# Designing a nanobody against a peptidyl-tRNA hydrolase

The target is a peptidyl-tRNA hydrolase from unclassified Klosneuvirinae.

Target sequence: MEKPIVQYLIVNSDLNMGKGKIASQIGHCVNEITERIIISAYESKKPPEYYSTYMKWKMHGSAKIVLKASGEKLQELMKLDHCIPVYDAGKTQIEAGSLTCIGFYPSSEIGVLLKDLKLL

Starting nanobody, numbered sequentially rather than by an antibody scheme: EVQLVESGGGLVQPGGSLRLSCTTSTSLSSLNYMGWYRQAPGKQRELVASINNAGIPRYADSMKGRFTISRDNARNTVFLEMNNLTTEDTAVYYCNAYEPGEDNELDTYWGQGTQVTVSS

Backbone model:
Amino acid sequence: MEKPIVQYLIVNSDLNMGKGKIASQIGHCVNEITERIIISAYESKKPPEYYSTYMKWKMHGSAKIVLKASGEKLQELMKLDHCIPVYDAGKTQIEAGSLTCIGFYPSSEIGVLLKDLKLL
Amino acid sequence: EVQLVESGGGLVQPGGSLRLSCTTSTSLSSLNYMGWYRQAPGKQRELVASINNAGIPRYADSMKGRFTISRDNARNTVFLEMNNLTTEDTAVYYCNAYEPGEDNELDTYWGQGTQVTVSS
């Protein structure tokens, strides 16, 4: 059987964020990822492979798993392909603000690298 | 562990209608995803319809307009309304669900299936 496709989002557990802040930062991450995937597919002569994965993911429930990890761990993970960081508002243009969360494009493969993280 | 039980299959004439039910052993609100798949003899299992935990339905292109998926949280049941059936819809229909597991991957559950036969 094919592995399920999941979108993983990881919140920086070193920050003292309230529920509303966390929710909005996750929303920014999901929105940015979706825009990048759709725009790249629209502009391409051949849709990239991650677009096909994204469309399957949408058809099969758009599953998301939200995890938490230290800021240091997030810095390590954001070196991986198809990872989008989110920073605190107003500091993203010249100097990075606090790294609040990261998110990955929908994938059936990335979960093995995240198996030791805790659920939010 | 989640158990899924399908019902509502049977013999129906072309042009007819059926309503399939999938009852879960746990609350629907705790599941990420519910889906209906089908498998005709000699064919691969294919997605028919899905509904995510926000209640958003998706349909395979060939079923669009004829089939409707819905959920009833109070009865822990997902329905598939199938209209204007043809012999091409003859298959075993399976209910499927996902939820997060301990390894930050999705645990996948399948029912045993219910037979739908469309014949004159």
């Amino acid at each position: 059987m094919e592995k399920p496709i999941v979108q993983y989002l990881i919140v920086n557990s070193d920050l003292n964020m309230g529920k509303g802040k966390i929710a909005s930062q996750i929303g920014h991450c999901v929105n940015e990822i979706t825009e990048r995937i759709i725009i790249s597919a629209y502009e391409s002569k051949k849709p990239p492979e991650y677009y096909s994965t994204y469309m399957k993911w949408k058809m099969h429930g758009s599953a998301k798993i939200v995890l938490k990890a230290s800021g240091e761990k997030l810095q390590e993970l954001m070196k991986l392909d198809h990872c989008i960081p989110v920073y605190d508002a107003g500091k993203t243009q010249i100097e990075a603000g606090s790294l609040t969360c990261i998110g990955f494009y929908p994938s059936s493969e990335i979960g093995v690298l995240l198996k030791d993280l805790k659920l939010l | 562990e989640v158990q899924l039980v399908e019902s509502g299959g049977g013999l129906v004439q072309p042009g007819g209608s059926l309503r399939l039910s999938c009852t879960t052993s746990t609350s629907l609100s705790s599941l990420n995803y519910m889906g209906w798949y089908r498998q005709a003899p000699g064919k691969q299992r294919e997605l028919v319809a899905s509904i995510n935990n926000a209640g958003i339905p998706r349909y395979a292109d060939s079923m669009k307009g004829r089939f409707t998926i819905s959920r009833d949280n109070a009865r822990n049941t997902v329905f598939l309304e199938m209209n204007n059936l043809t012999t091409e819809d003859t298959a075993v229909y399976y209910c499927n669900a996902y939820e997060p597991g301990e390894d930050n991957e999705l645990d996948t559950y399948w029912g045993q299936g219910t037979q739908v036969t469309v014949s004159s």

Nothing here is measured at the bench; all structures and binding effects are computed predictions.

## D to N at position 103

Is there any binding penalty from D to N at position 103? None is predicted; it is a bonus, and this variant becomes the current lead. Either side chain at this CDR3 position only grazes target K115, so the contacts do not explain the gain.

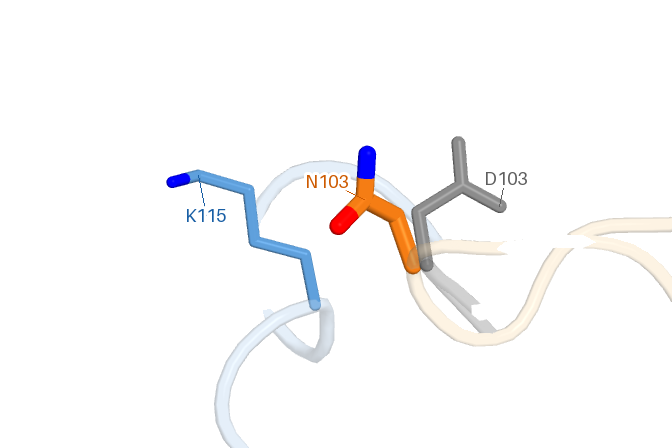
D to N at position 103 beside target K115, with the old side chain gray, the new one orange and the target blue. Each close-up shows one of several predicted models, with close polar atoms joined by dashes; the text goes by what most predictions agree on, which may be fewer bonds.

## Y to N at position 33

Suppose Y to N at position 33 were present: would the nanobody be a poorer binder? No, it is predicted to be about as good, and the current lead stays. In CDR1, Y33 rests against target H60 and G61. Asparagine keeps those contacts and adds a hydrogen bond to the H60 backbone, perhaps offsetting the loss of the ring.

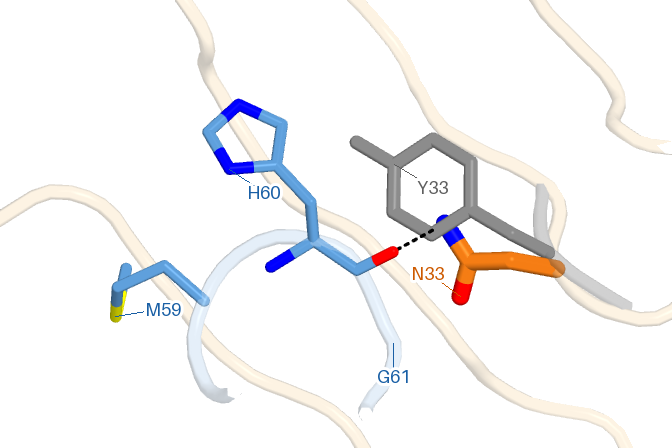
Y to N at position 33, with target M59, H60 and G61.

## P to L at position 100

Is P to L at position 100 an upgrade over the current lead? Yes, it is a predicted upgrade and is carried forward. The CDR3 proline has no lasting contact with the target, whereas leucine reaches target I65 and L119. Covering these hydrophobic side chains plausibly accounts for the gain.

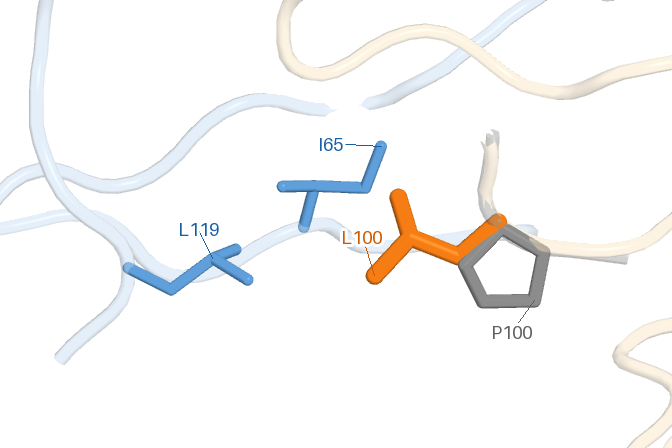
P to L at position 100, with target I65 and L119.

## Y to G at position 33

Does Y to G at position 33 favor binding or disfavor it? It strongly disfavors predicted binding. With no side chain, glycine gives up the packing against target H60 and G61. Binder S50 now touches H60, but binder N52 loses its hydrogen bond to the G61 backbone. This target loop seems to need a side chain lying against it.

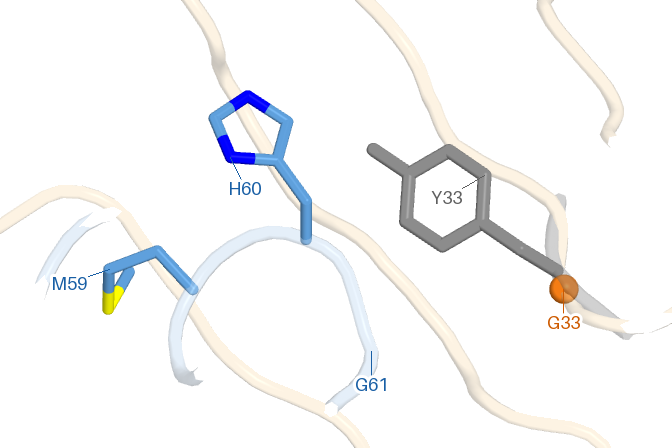
Y to G at position 33, with target M59, H60 and G61.

## T to S at position 108

What is the verdict on T to S at position 108? Neutral: computed binding is flat, and threonine stays. Both residues merely brush target P4 from CDR3, so the methyl group that distinguishes them probably contributes little.

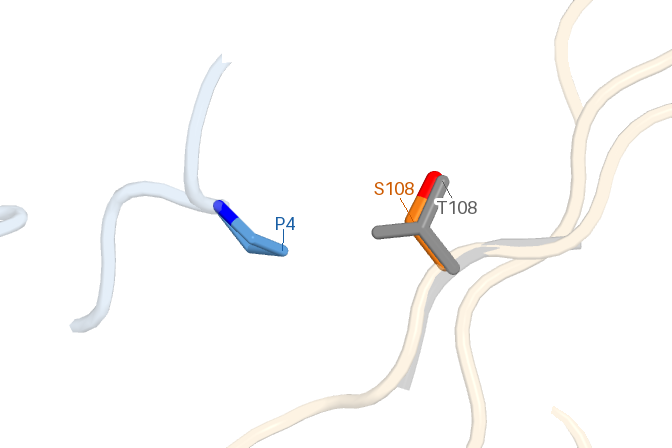
T to S at position 108, with target P4.

## N to D at position 104

Does N to D at position 104 make the nanobody bind better? No, it is predicted to bind far worse. In CDR3, N104 lies against target L67, bonds through its backbone to target Y8, and hydrogen-bonds to the target backbone at L114, K115 and L117. The variant cannot be placed reliably on the target. A likely reason is that aspartate, though similar in shape, lacks the amide hydrogens that backbone carbonyls accept.

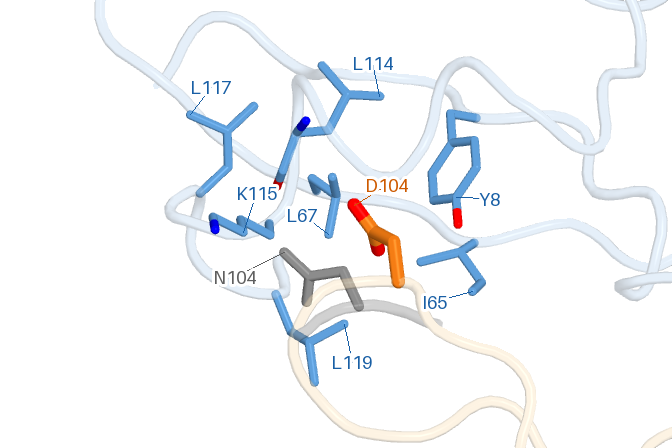
N to D at position 104, overlaid on the earlier design's pose, with target Y8, L67, L114, K115 and L117.

## N to F at position 104

Does N to F at position 104 carry a binding penalty? Yes, a large one is predicted. No dependable binding arrangement emerges, so the new contacts are unknown. A phenyl ring cannot reproduce asparagine's hydrogen bonds to the target backbone, and it may also be too bulky here.

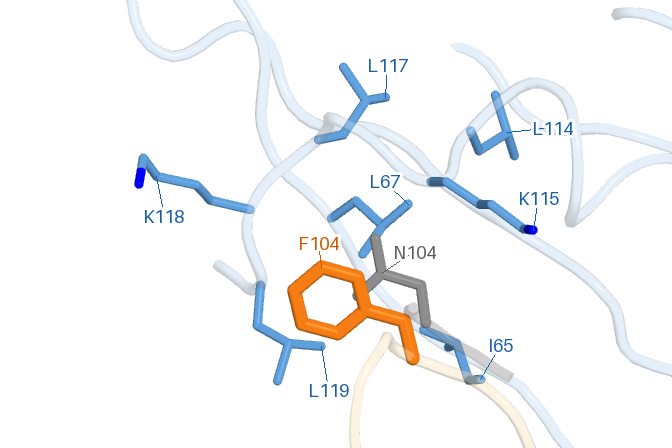
N to F at position 104, with target L67, L114, K115, L117 and L119.

## R to D at position 58 and Y to V at position 98

With R to D at position 58 and Y to V at position 98, would this be a poorer binder? Yes, a far poorer one is expected. In the current lead, CDR2 residue R58 leans on target M59, and CDR3 residue Y98 on target P4. Both replacements are shorter and might fall short of these partners, but the variant's placement is uncertain and neither mutation can be blamed alone.

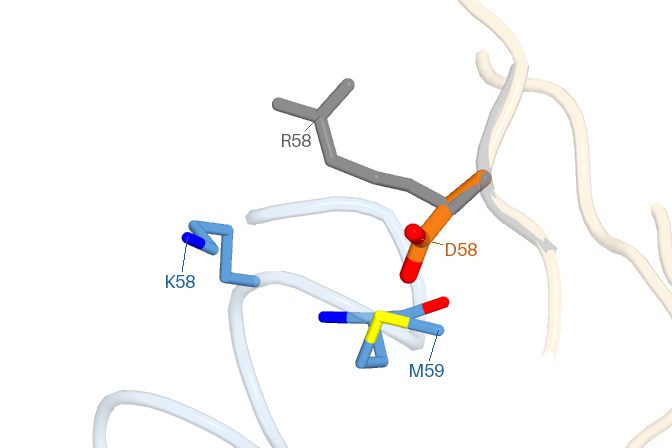
R to D at position 58, overlaid on the earlier design's pose, with target K58 and M59.

## Y to R at position 33

Is Y to R at position 33 an upgrade? No, it is a steep predicted downgrade. Tyrosine's fit against target H60 and G61 gives way to a complex too uncertain to interpret. Arginine's length and positive charge may suit this spot poorly, given that neutral asparagine is tolerated.

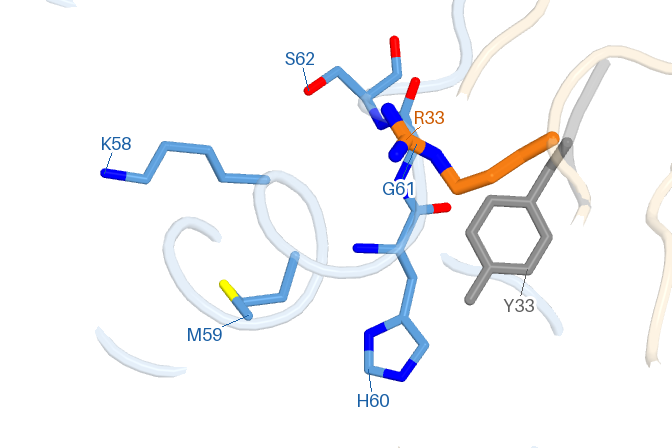
Y to R at position 33, overlaid on the earlier design's pose, with target residues K58 through S62.

## Y to E at position 33 and N to L at position 103

Do Y to E at position 33 and N to L at position 103 help binding or hinder it? Together they greatly hinder predicted binding. One puts a negative charge where tyrosine meets target H60 and G61, and the other makes the binder residue now resting on target K115 hydrophobic. With no trustworthy structure and neither mutation tried singly, the cause remains open.

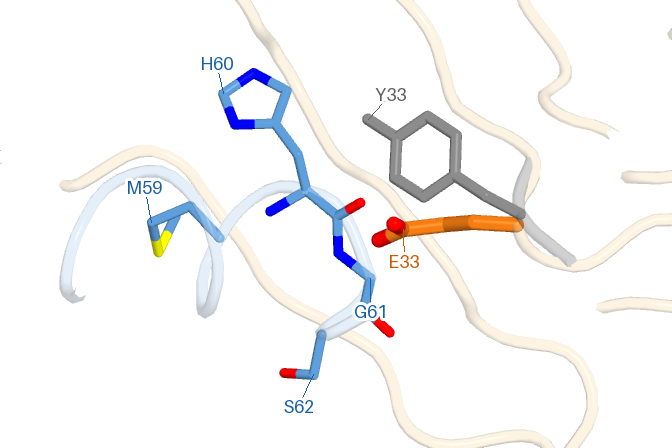
Y to E at position 33, overlaid on the earlier design's pose, with target residues M59 through S62.

## Y to W at position 98

What verdict does Y to W at position 98 earn? Unfavorable: modelled binding falls sharply. Tyrosine sits against target P4, whereas tryptophan contacts target G61 and A63 and hydrogen-bonds to the backbone of target H60. Meanwhile, binder N52 loses its packing and hydrogen bond with G61, and binder N103 loses its packing on target K115. The larger ring appears to win its contacts at the expense of the wider fit.

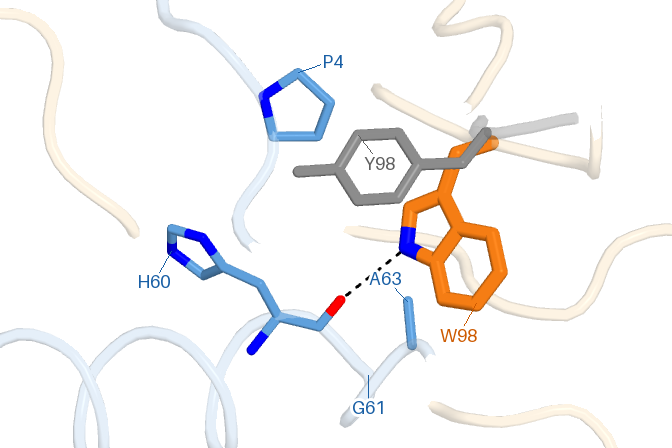
Y to W at position 98, with target P4, H60, G61 and A63.

## Y to H at position 33

Does Y to H at position 33 improve binding? No, predicted binding stays about the same, and the current lead keeps tyrosine. Histidine preserves the packing on target H60 and G61 and bonds to the H60 backbone, while binder N52 loses its hydrogen bond to G61. This may be an even trade, and it fits a preference for polar, largely uncharged side chains here.

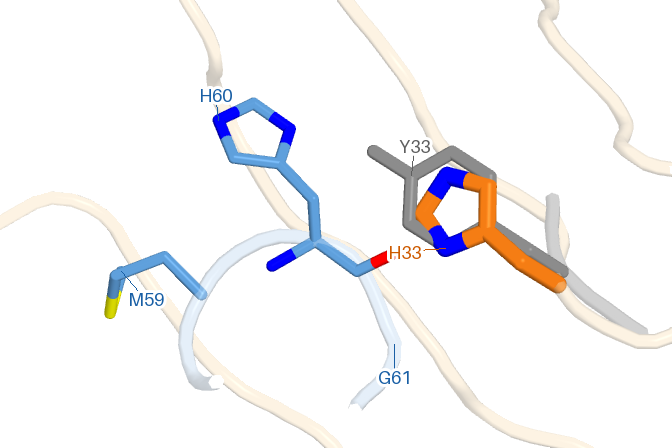
Y to H at position 33, with target M59, H60 and G61.

## S to D at position 50

Is there a binding cost to S to D at position 50? Yes, the computed cost is heavy. This small CDR2 serine hydrogen-bonds to the backbone of target M59, and with aspartate the nanobody finds no convincing position. A larger, charged group that cannot donate a hydrogen bond is probably hard to accommodate so close to the target backbone.

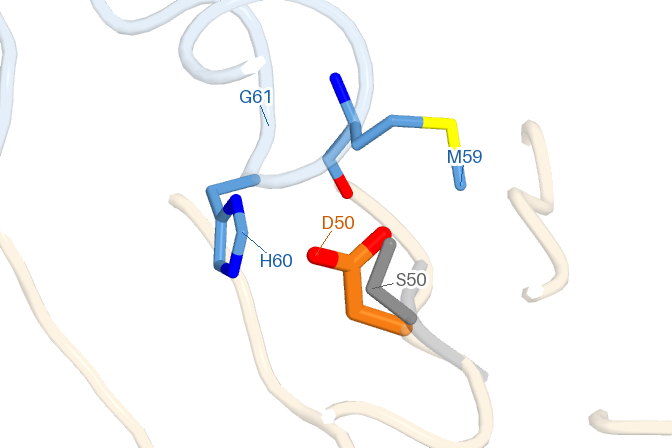
S to D at position 50, overlaid on the earlier design's pose, with target M59, H60 and G61.

## N to V at position 104

Suppose the nanobody carried N to V at position 104: would it bind less well? Yes, it is predicted to be a far poorer binder. Valine retains the backbone bond to target Y8 and nestles against target L67, K115 and L119. However, the hydrogen bonds to the target backbone at L114, K115 and L117 disappear, as does the one from binder N52 to target G61. Aspartate, phenylalanine and valine all lack a side-chain donor, which suggests that asparagine's amide is what matters.

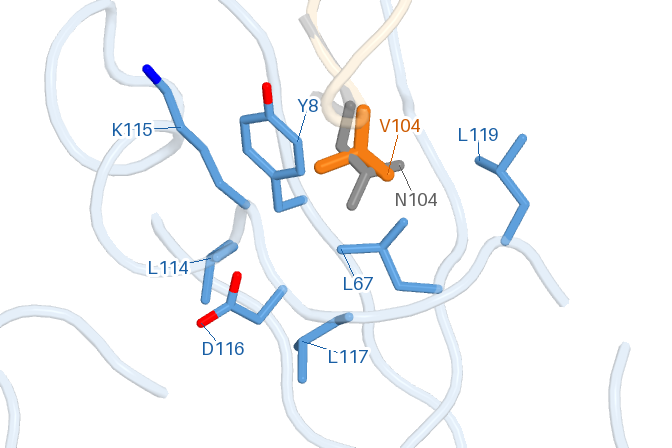
N to V at position 104, with target Y8, L67, L114, K115, L117 and L119.

## N to D at position 103 and T to D at position 108

Are N to D at position 103 and T to D at position 108 an upgrade? No, the pair is a predicted downgrade. Binder N103 rests on target K115, while D103 only skims target G111 and K115. Binder position 108 stays peripheral, grazing target M1 as well as P4. Undoing the earlier gain at 103 probably contributes, though the share due to 108 is unknown.

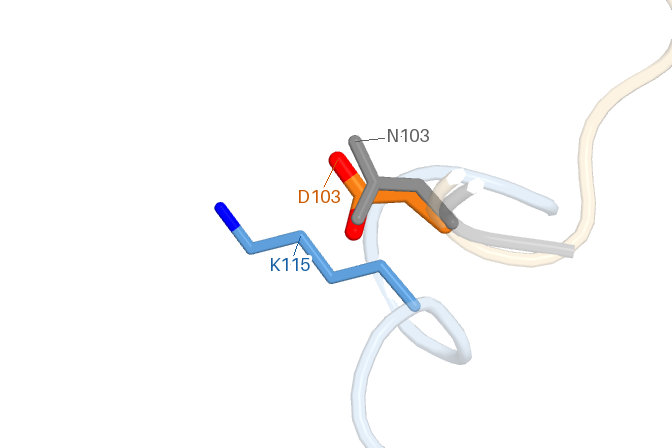
N to D at position 103, with target K115.

## N to F at position 32 and Y to N at position 33

Do N to F at position 32 and Y to N at position 33 favor binding or disfavor it? They favor it in the prediction, and both join the current lead. In CDR1, N32 has no stable contact, but F32 covers target A63 and I65. Binder N33 keeps the packing on target H60 and G61 and bonds to the H60 backbone. Binder Y98 also gains contact with H60, while binder L100 loses I65. Since the mutation at 33 is neutral alone in an earlier lead, the new hydrophobic packing is a plausible source of the gain, although F32 is never tried separately.

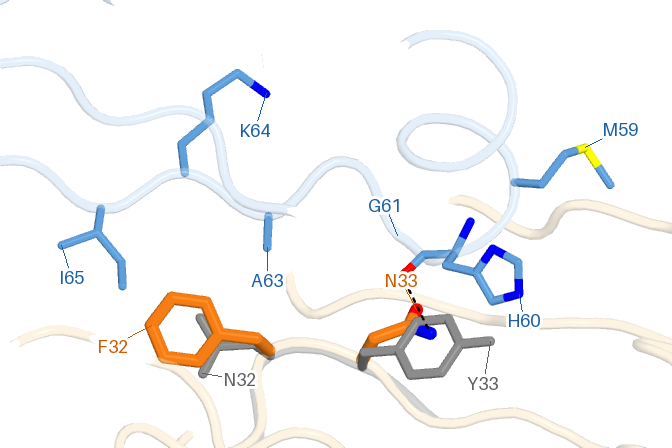
N to F at position 32 and Y to N at position 33, with target H60, G61, A63 and I65.

## Y to F at position 59

How should Y to F at position 59 be judged? Neutral: expected binding is level, so the mutation is not kept. Either ring in CDR2 hardly reaches target M59, suggesting that the hydroxyl matters little. Binder W110 gains contact with target M1 without evident benefit.

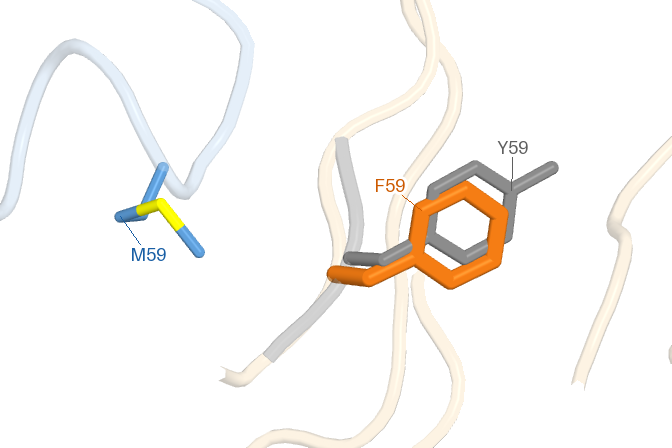
Y to F at binder position 59, with target M59.

## Which design comes out best?

The best design combines D to N at position 103, P to L at position 100, N to F at position 32 and Y to N at position 33. It is predicted to bind far better than the starting nanobody, and its interface is modelled with confidence.

Final sequence: EVQLVESGGGLVQPGGSLRLSCTTSTSLSSLFNMGWYRQAPGKQRELVASINNAGIPRYADSMKGRFTISRDNARNTVFLEMNNLTTEDTAVYYCNAYELGENNELDTYWGQGTQVTVSS

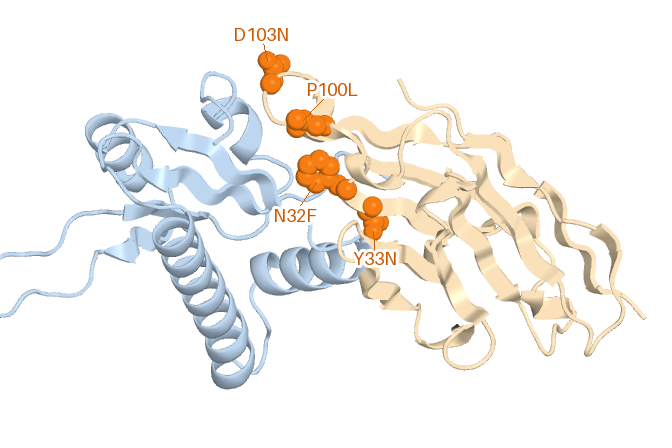
The final complex, with the target pale blue, the binder pale orange and the side chains that differ from the start as orange spheres.

## What does this target want from a binder?

The predictions favor neutral polar side chains that hydrogen-bond to the target backbone. The clearest case is binder N104, which bonds to target L114 and L117 in the final design. Along target M59 to G61, binder S50, N52 and N33 play this role, supported by framework Y37 and L47. Tyrosine or histidine also serves at 33.

They also favor hydrophobic cover for target A63 and I65, supplied by binder F32, with binder L106 on target P4, V6 and I65. Binder E105 forms a salt bridge with target K3, though its value is untested. Asparagine is preferred to aspartate at binder position 103, and leucine to proline at 100, although L100 has no steady contact in the final complex.

The changes to avoid, on these predictions, are removing the amide at binder position 104, placing glycine or arginine at 33 or aspartate at 50, and enlarging Y98 to tryptophan. New contacts appear to be a poor bargain when they displace the hydrogen bonds and packing that hold the rest of the interface.